Side-chain edits to a nanobody against a putative Rhodobacterales serine-protein kinase

The target was a putative serine-protein kinase from Rhodobacterales.

Target sequence: MESEQLRPFRVCVESGQYAAREALREFLDALRPLKLDVEESGTIELVLAEVLNNIVEHAYPPSQPSGPIAIECAHRQDGLILKIKDEGHAMPDGKMPLGELTPLDVELEDMPEGGFGWFLISHLAKDVRYARVGHENHLNMRLAVGTS

Starting nanobody, numbered sequentially rather than by an antibody scheme: QVQLVESGGGLVQAGDSLRLSCAASGRTFSLNAMAWFRQAPGKEREFVAAINLVDDDTYYADSVRGRFTISKDNAKNTVNLRMNSLKSEDTAIYYCAALRRQLGGDEPTESEFNYWGQGTQVTVSS

Backbone model:
């Protein structure tokens, strides 16, 4: 009669061009006991892919050594609580360099590549917060998947 | 890519206390859990205690519950095992272990752990 609850866990990968794929594979594998449906898994993939690619691009630019990216996860009644950490460069202006809402007068072909990604994150993730803690970037969010 | 070094073992008398420490180095950022196992002469290695490094939840073998306490010190990247009310049956080599993957649902088993220290001897005399 037990609904599966996962113990909090983390997945860690090295930054690089395959970091998002590696992390998502391990992350979704760890979530198998929740038996998420296609839409829930898709939400996780969309949000985390955009977040992880943003971290690789901005926290670990090509001129710097690669480094770790960790995704910590706790499962609660209202979804998955995520904390994504890295040891790279602080984000510009103390914010994830995600695009704002698309400016009204910007043509589609001129849209910043990150702008569409932030739009997706802002609609699929809740309570999104960024902080620099010591030498680490911390991004917190909640995904409303796996709810009881 | 993770190295574990135990310390704090020694000879004590029954009823005494002892504290073991395990220092982790290398890619510790990736670890999900750390644990202590022990092996008495002529016996198989058995689970003693574990700590989930993400939420600090702890797990104990029945034989040590209430007497041993596992804890972590994030500043020193170490995990400690405080052993109280020691008995001669606690005599063993104590091994620190670490796990990159998620802990299983039940009592941690030896086969789940990827990284091991060299061990530290604890001897409890009657």
């Amino acid at each position: 009669m037990e609904s599966e609850q996962l113990r909090p866990f983390r997945v860690c990968v090295e930054s690089g061009q395959y970091a998002a794929r590696e992390a998502l594979r391990e992350f979704l594998d760890a979530l198998r006991p929740l038996k998420l449906d296609v839409e829930e898994s898709g939400t996780i993939e969309l949000v985390l892919a955009e977040v992880l690619n943003n971290i690789v691009e901005h926290a670990y630019p090509p001129s710097q050594p690669s480094g770790p990216i960790a995704i910590e996860c706790a499962h609660r009644q209202d979804g998955l609580i995520l904390k994504i950490k890295d040891e790279g460069h602080a984000m510009p202006d103390g914010k994830m360099p995600l695009g704002e809402l698309t400016p009204l007068d910007v043509e589609l072909e001129d849209m910043p590549e990150g702008g569409f990604g932030w739009f997706l994150i802002s609609h699929l993730a809740k309570d999104v917060r960024y902080a620099r803690v010591g030498h680490e970037n911390h991004l917190n969010m909640r995904l409303a998947v796996g709810t009881s | 890519q993770v190295q574990l070094v135990e310390s704090g073992g020694g000879l004590v008398q029954a009823g005494d206390s002892l504290r073991l420490s395990c220092a982790a180095s290398g890619r510790t950022f990736s670890l999900n859990a750390m644990a202590w196992f022990r092996q008495a002469p002529g016996k198989e290695r058995e689970f003693v205690a574990a700590i989930n490094l993400v939420d600090d939840d702890t797990y104990y073998a029945d034989s040590v519950r209430g007497r041993f306490t596992i804890s972590k010190d994030n500043a020193k990247n170490t995990v400690n095992l405080r052993m109280n009310s020691l008995k001669s049956e606690d005599t063993a080599i104590y091994y620190c272990a670490a796990l990159r993957r998620q802990l299983g649902g039940d009592e941690p088993t030896e086969s789940e752990f990827n990284y091991w220290g060299q061990g530290t001897q604890v001897t409890v005399s009657s």

All structures were computed, and every verdict on whether an edit strengthened, weakened or maintained binding was a prediction rather than a measurement.

The first step changed S to T at position 30, in the binder's CDR1, and the variant was predicted to bind more weakly. S30 had rested against target C12, whereas the threonine variant could not be placed reliably. Threonine adds a methyl group close to the backbone, which may have been awkward here. The starting design remained the parent sequence.

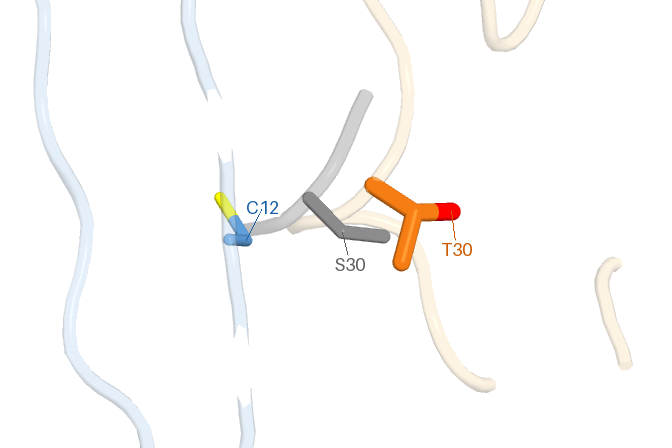
S to T at position 30 beside target C12, with the old side chain in gray, the new one in orange and the target in blue. In every panel, a dashed line is a polar contact in that particular model; some don't hold up in repeat predictions, and the text doesn't count them.

The second step combined F to N at position 29 with V to E at position 54, and was predicted to destabilize the complex greatly. Binder F29 had covered target C12, P68 and A70, while V54, in CDR2, had sat against target P8, F9, R10 and E72. No dependable binding geometry emerged. Both edits replaced hydrophobic side chains with polar ones, and the glutamate may have repelled target E72, but their effects could not be separated. Neither was kept.

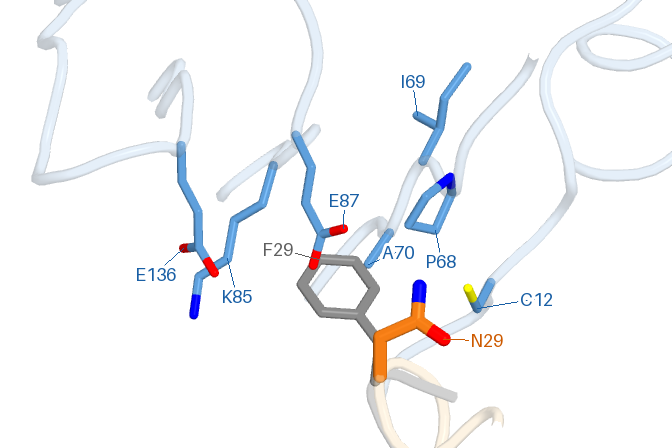
F to N at position 29, overlaid on the earlier design's pose, with target residues including C12, P68 and A70.

In the third step, D to Y at position 55 gave much weaker predicted binding. Binder D55, in CDR2, had lain against target P8, and the variant's position on the target was uncertain. Aromatic rings often pair well with proline, but this site may have lacked room for one, or depended on the aspartate's charge. The edit was dropped.

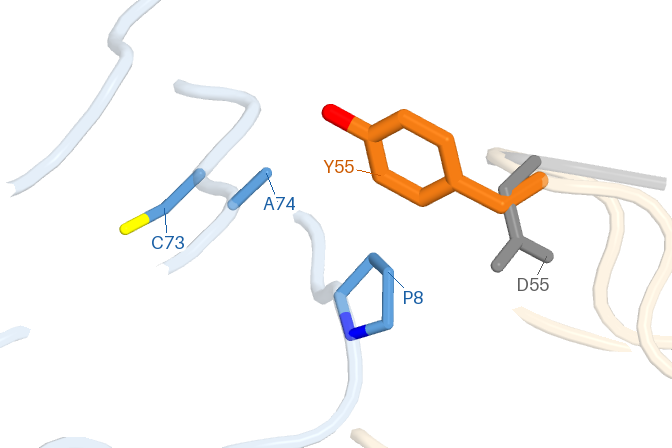
D to Y at position 55, with target P8, C73 and A74.

The fourth step paired D to Y at position 55 with Y to D at position 59, and modelled binding was far weaker than for the parent sequence. Besides altering the contact with target P8, it removed a CDR2 tyrosine that had leaned on target R7 and hydrogen-bonded to it. An aspartate could in principle attract that arginine, yet no trustworthy arrangement was found. Because the edit at 55 was already very costly alone, the result said little about position 59. Both were discarded.

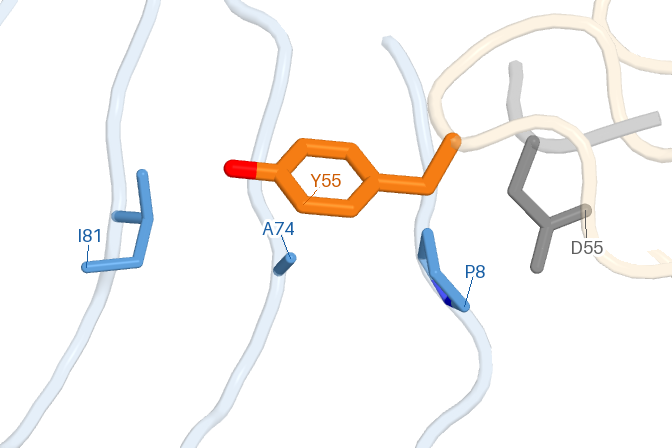
D to Y at position 55, with target P8, A74 and I81.

The fifth step made Y to F at position 59 and L to S at position 103, leaving predicted binding about the same. Binder F59 still lay against target R7, without the hydrogen bond. In CDR3, L103 had only grazed that arginine, and S103 made no lasting contact. Binder G104 and G105 lost their backbone hydrogen bonds to it, while binder F29 reached target E87 and binder R101 met target E26. The tyrosine hydroxyl appeared dispensable, although those gains may have masked a cost. The parent sequence was retained.

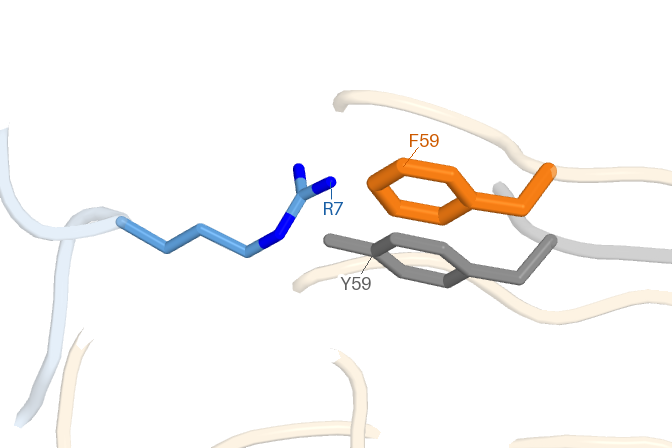
Y to F at position 59, with target R7.

With L to F at position 31 and D to N at position 55, the sixth step was predicted to destabilize the complex. Binder L31 had hydrogen-bonded to target R10 through its backbone, and binder D55 had touched target P8. The variant gave no reliable structure to compare. A bulkier residue at 31 could have disturbed CDR1, or the charge lost at 55 could have mattered. Neither edit went forward.

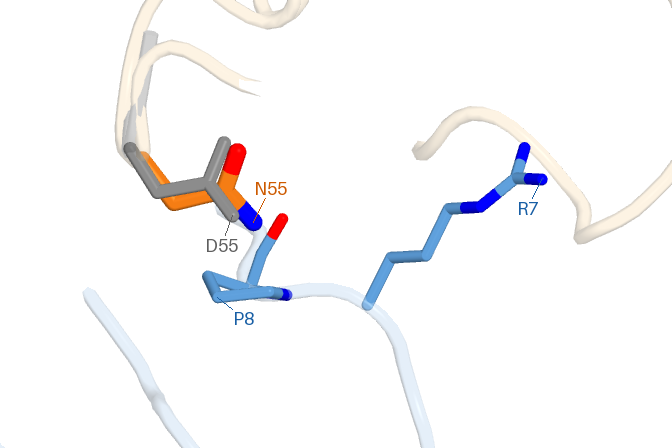
D to N at position 55, overlaid on the earlier design's pose, with target R7 and P8.

The seventh step introduced R to D at position 27 and V to F at position 54, and the design was predicted to bind far more weakly. Binder R27 had formed a salt bridge with target E14, so the aspartate would have put like charges together. Phenylalanine may also have been too large for the valine's place against target P8, F9, R10 and E72. Without a credible placement of the variant, both explanations stayed tentative, and the pair was set aside.

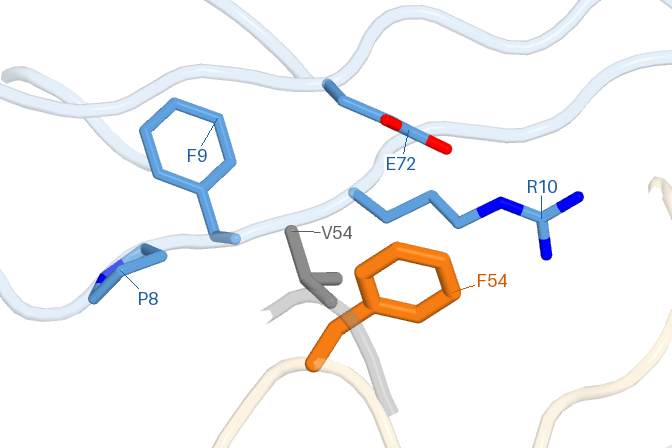
V to F at position 54, with target P8, F9, R10 and E72.

The eighth step changed F to Y at position 29 and G to S at position 105, which together were predicted to stabilize the complex. Binder Y29 lay against target C12 and P68, though no longer A70, and S105 preserved the backbone hydrogen bond to target R7. Binder L103 settled against that arginine too. However, binder R27 lost its salt bridge to target E14, and binder S30 eased away from target C12. This mixed exchange did not clearly explain the gain. Both edits entered the parent sequence.

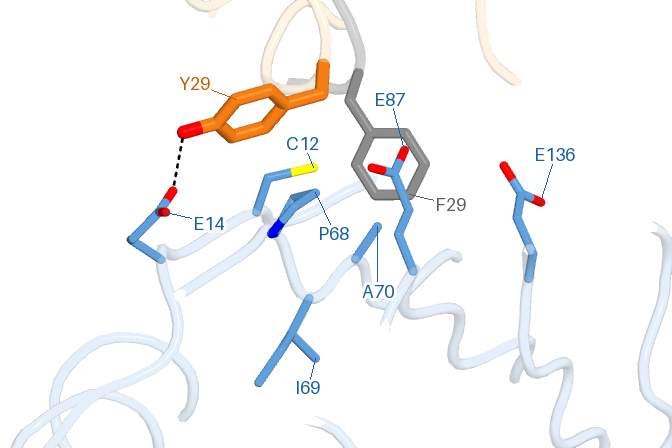
F to Y at position 29, with target residues including C12, P68, A70 and E87.

In the ninth step, D to S at position 57 made no appreciable difference to predicted affinity. Neither side chain at this CDR2 position held a persistent contact with the target, which suggested that its charge contributed little. The parent sequence kept D57.

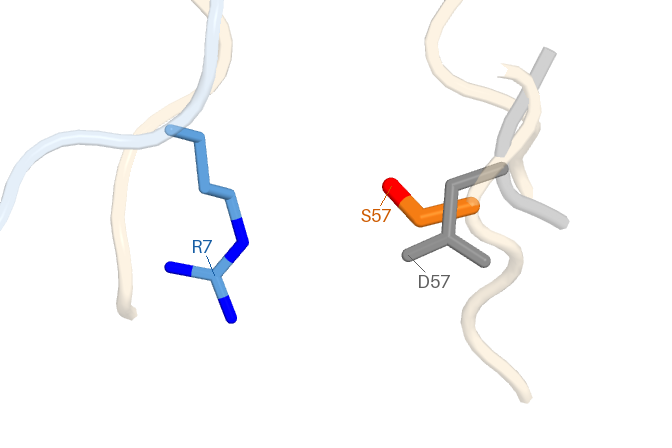
D to S at position 57, with target R7.

The tenth step joined L to I at position 31 with D to G at position 57, and computed binding weakened sharply. Binder I31 maintained the backbone hydrogen bond to target R10, and G57 stayed out of steady contact. Binder N32 gained packing against target R10, but binder V54 lost target E72 and binder L103 lost target R7. These modest shifts hardly accounted for so large a drop. Isoleucine's branching or glycine's flexibility may have unsettled the loops, and neither edit was adopted.

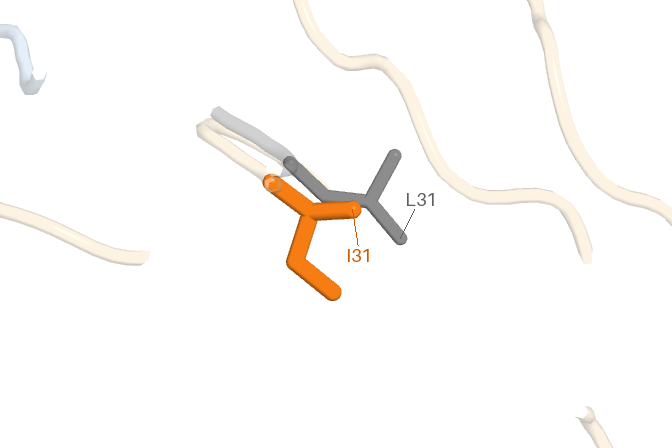
L to I at position 31, with no target residue near enough to be drawn.

The eleventh step, Y to N at position 59, was predicted to weaken binding. Where the tyrosine had both packed against target R7 and hydrogen-bonded to it, asparagine scarcely reached it, and binder G104 lost its backbone hydrogen bond to the same residue. Since phenylalanine had been tolerated in the fifth step, the useful feature was probably the ring, which offers a broad surface to an arginine side chain. Y59 stayed.

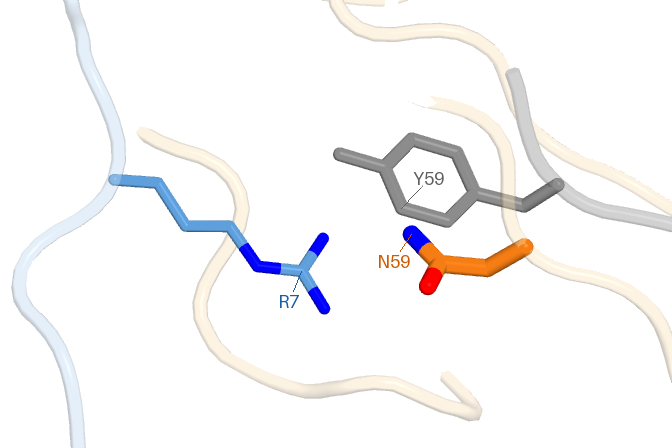
Y to N at position 59, with target R7.

The twelfth step changed S to Y at position 30, and the variant was predicted to bind more tightly. The serine had by then only brushed target R10 and C12. Binder Y30 lay across target C12 and V13 and hydrogen-bonded to the backbone of target E14, while binder R27 regained its salt bridge to that glutamate. Unlike threonine, tyrosine apparently had the reach to cover this strand and find a polar partner along it. The edit was carried forward.

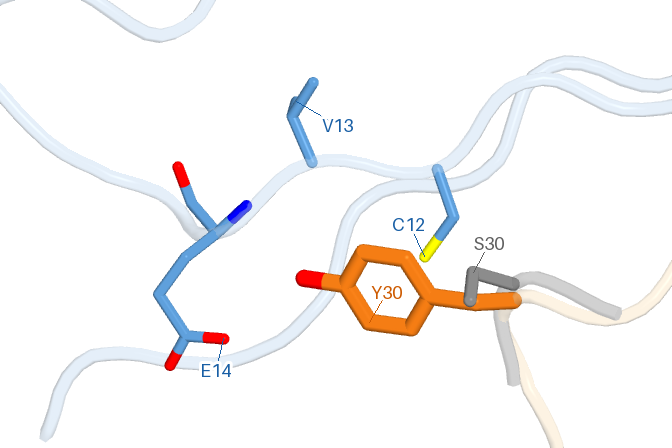
S to Y at position 30, with target C12, V13 and E14.

The thirteenth step brought Y to W at position 29 and Q to P at position 102, and was predicted to stabilize the complex. In the parent sequence, Y29 touched target C12, P68 and A70. W29 held these and extended to target K85, D86, E87 and E136, with a hydrogen bond to E87. Binder P102 rested on target F9 as the glutamine had, while binder R100 lost its salt bridge to target E26. The larger indole, with its hydrogen-bond donor, was a plausible source of the gain, but proline might also have helped by stiffening CDR3. The pair became part of the parent sequence.

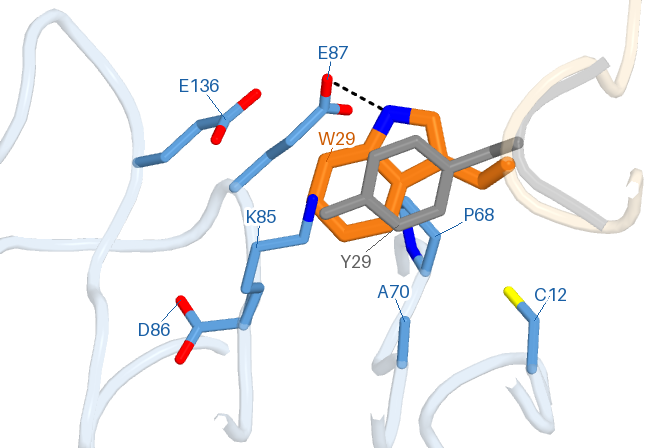
Y to W at position 29, with target C12, P68, A70, K85, D86, E87 and E136.

After Y to V at position 30 and S to W at position 105, the fourteenth step's design was predicted to bind much more weakly. Binder V30 kept only a glancing contact with target C12, giving up the tyrosine's packing and hydrogen bond. W105 traded the backbone hydrogen bond to target R7 for packing along target Q5, L6 and R7 and a hydrogen bond to the Q5 backbone. Binder R100 recovered its salt bridge, but W29 withdrew from target A70, K85 and D86. The losses in CDR1 probably outweighed the additions in CDR3, and both edits were rejected.

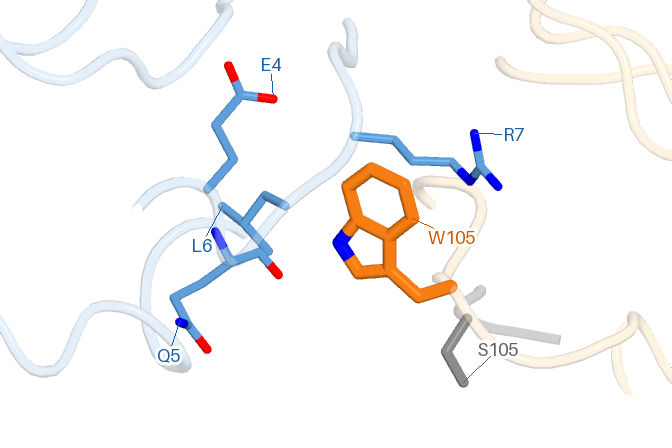
S to W at position 105, with target E4, Q5, L6 and R7.

The fifteenth step made W to F at position 29 and N to H at position 32, and was predicted to destabilize the complex severely. Binder W29 had spanned the patch around target C12 and E87, and N32 had hydrogen-bonded to the backbone of target R10. The variant could not be positioned with any certainty. Phenylalanine lacks the indole's reach and donor, but it had been accommodated in the starting design, so a poor fit of histidine may have contributed. The parent sequence stood.

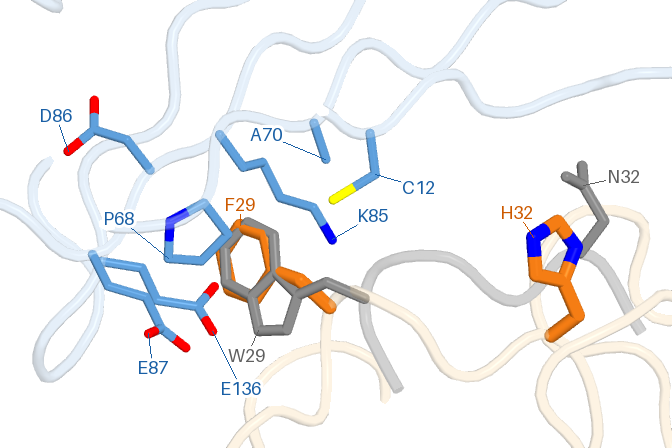
W to F at position 29 and N to H at position 32, with target residues including C12, P68, A70 and E87.

In the sixteenth step, L to Y at position 53 and S to Y at position 105 left modelled binding essentially unchanged. Both residues at binder position 53 merely skimmed target R10. Y105 lay along target Q5, L6 and R7 in place of the backbone hydrogen bond to R7, and binder W29 gained a backbone hydrogen bond to target R10. A large ring thus seemed to fit at 105 without evident benefit. Neither edit was kept.

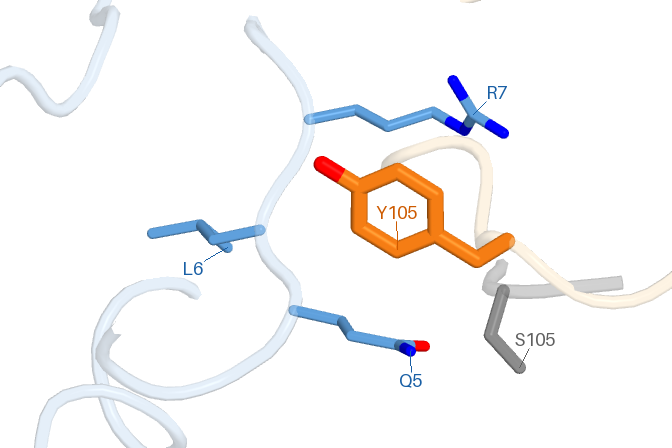
S to Y at position 105, with target Q5, L6 and R7.

The best design came from the thirteenth step and differed from the start by W29, Y30, P102 and S105. It was predicted to bind far more tightly than the starting nanobody, and its interface was modelled with confidence.

Final sequence: QVQLVESGGGLVQAGDSLRLSCAASGRTWYLNAMAWFRQAPGKEREFVAAINLVDDDTYYADSVRGRFTISKDNAKNTVNLRMNSLKSEDTAIYYCAALRRPLGSDEPTESEFNYWGQGTQVTVSS

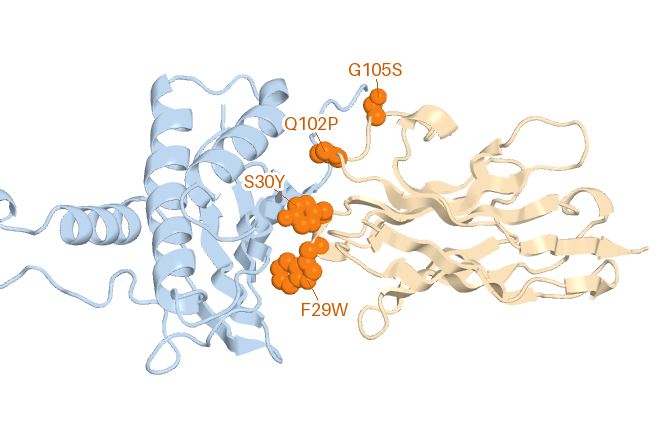
The whole final complex, with the target in pale blue, the binder in pale orange and the side chains that differ from the start as orange spheres.

Overall, the predictions favored large aromatic side chains in CDR1: tryptophan at 29 to span the surface from target C12 and P68 to E87, and tyrosine at 30 to follow the target strand from C12 to E14. Only the tyrosine's benefit was isolated by a single edit. Hydrogen bonds involving backbone atoms tied binder L31 and N32 to target R10, binder N52 to target P8, and binder G104 and S105 to target R7. In CDR2, the predictions favored keeping a compact hydrophobic valine at 54, aspartate at 55 and an aromatic ring at 59. Proline at 102 was compatible with packing against target F9, while binder positions 53, 57, 103 and 105 tolerated some variation.

The clearest things to avoid were threonine at 30, tyrosine at 55 and asparagine at 59, each predicted to weaken binding alone. Paired edits, whose effects could not be apportioned, also argued against shrinking the side chain at 29, valine at 30, charge or bulk at 54, aspartate at 27, glycine at 57, and replacing binder L31 or N32.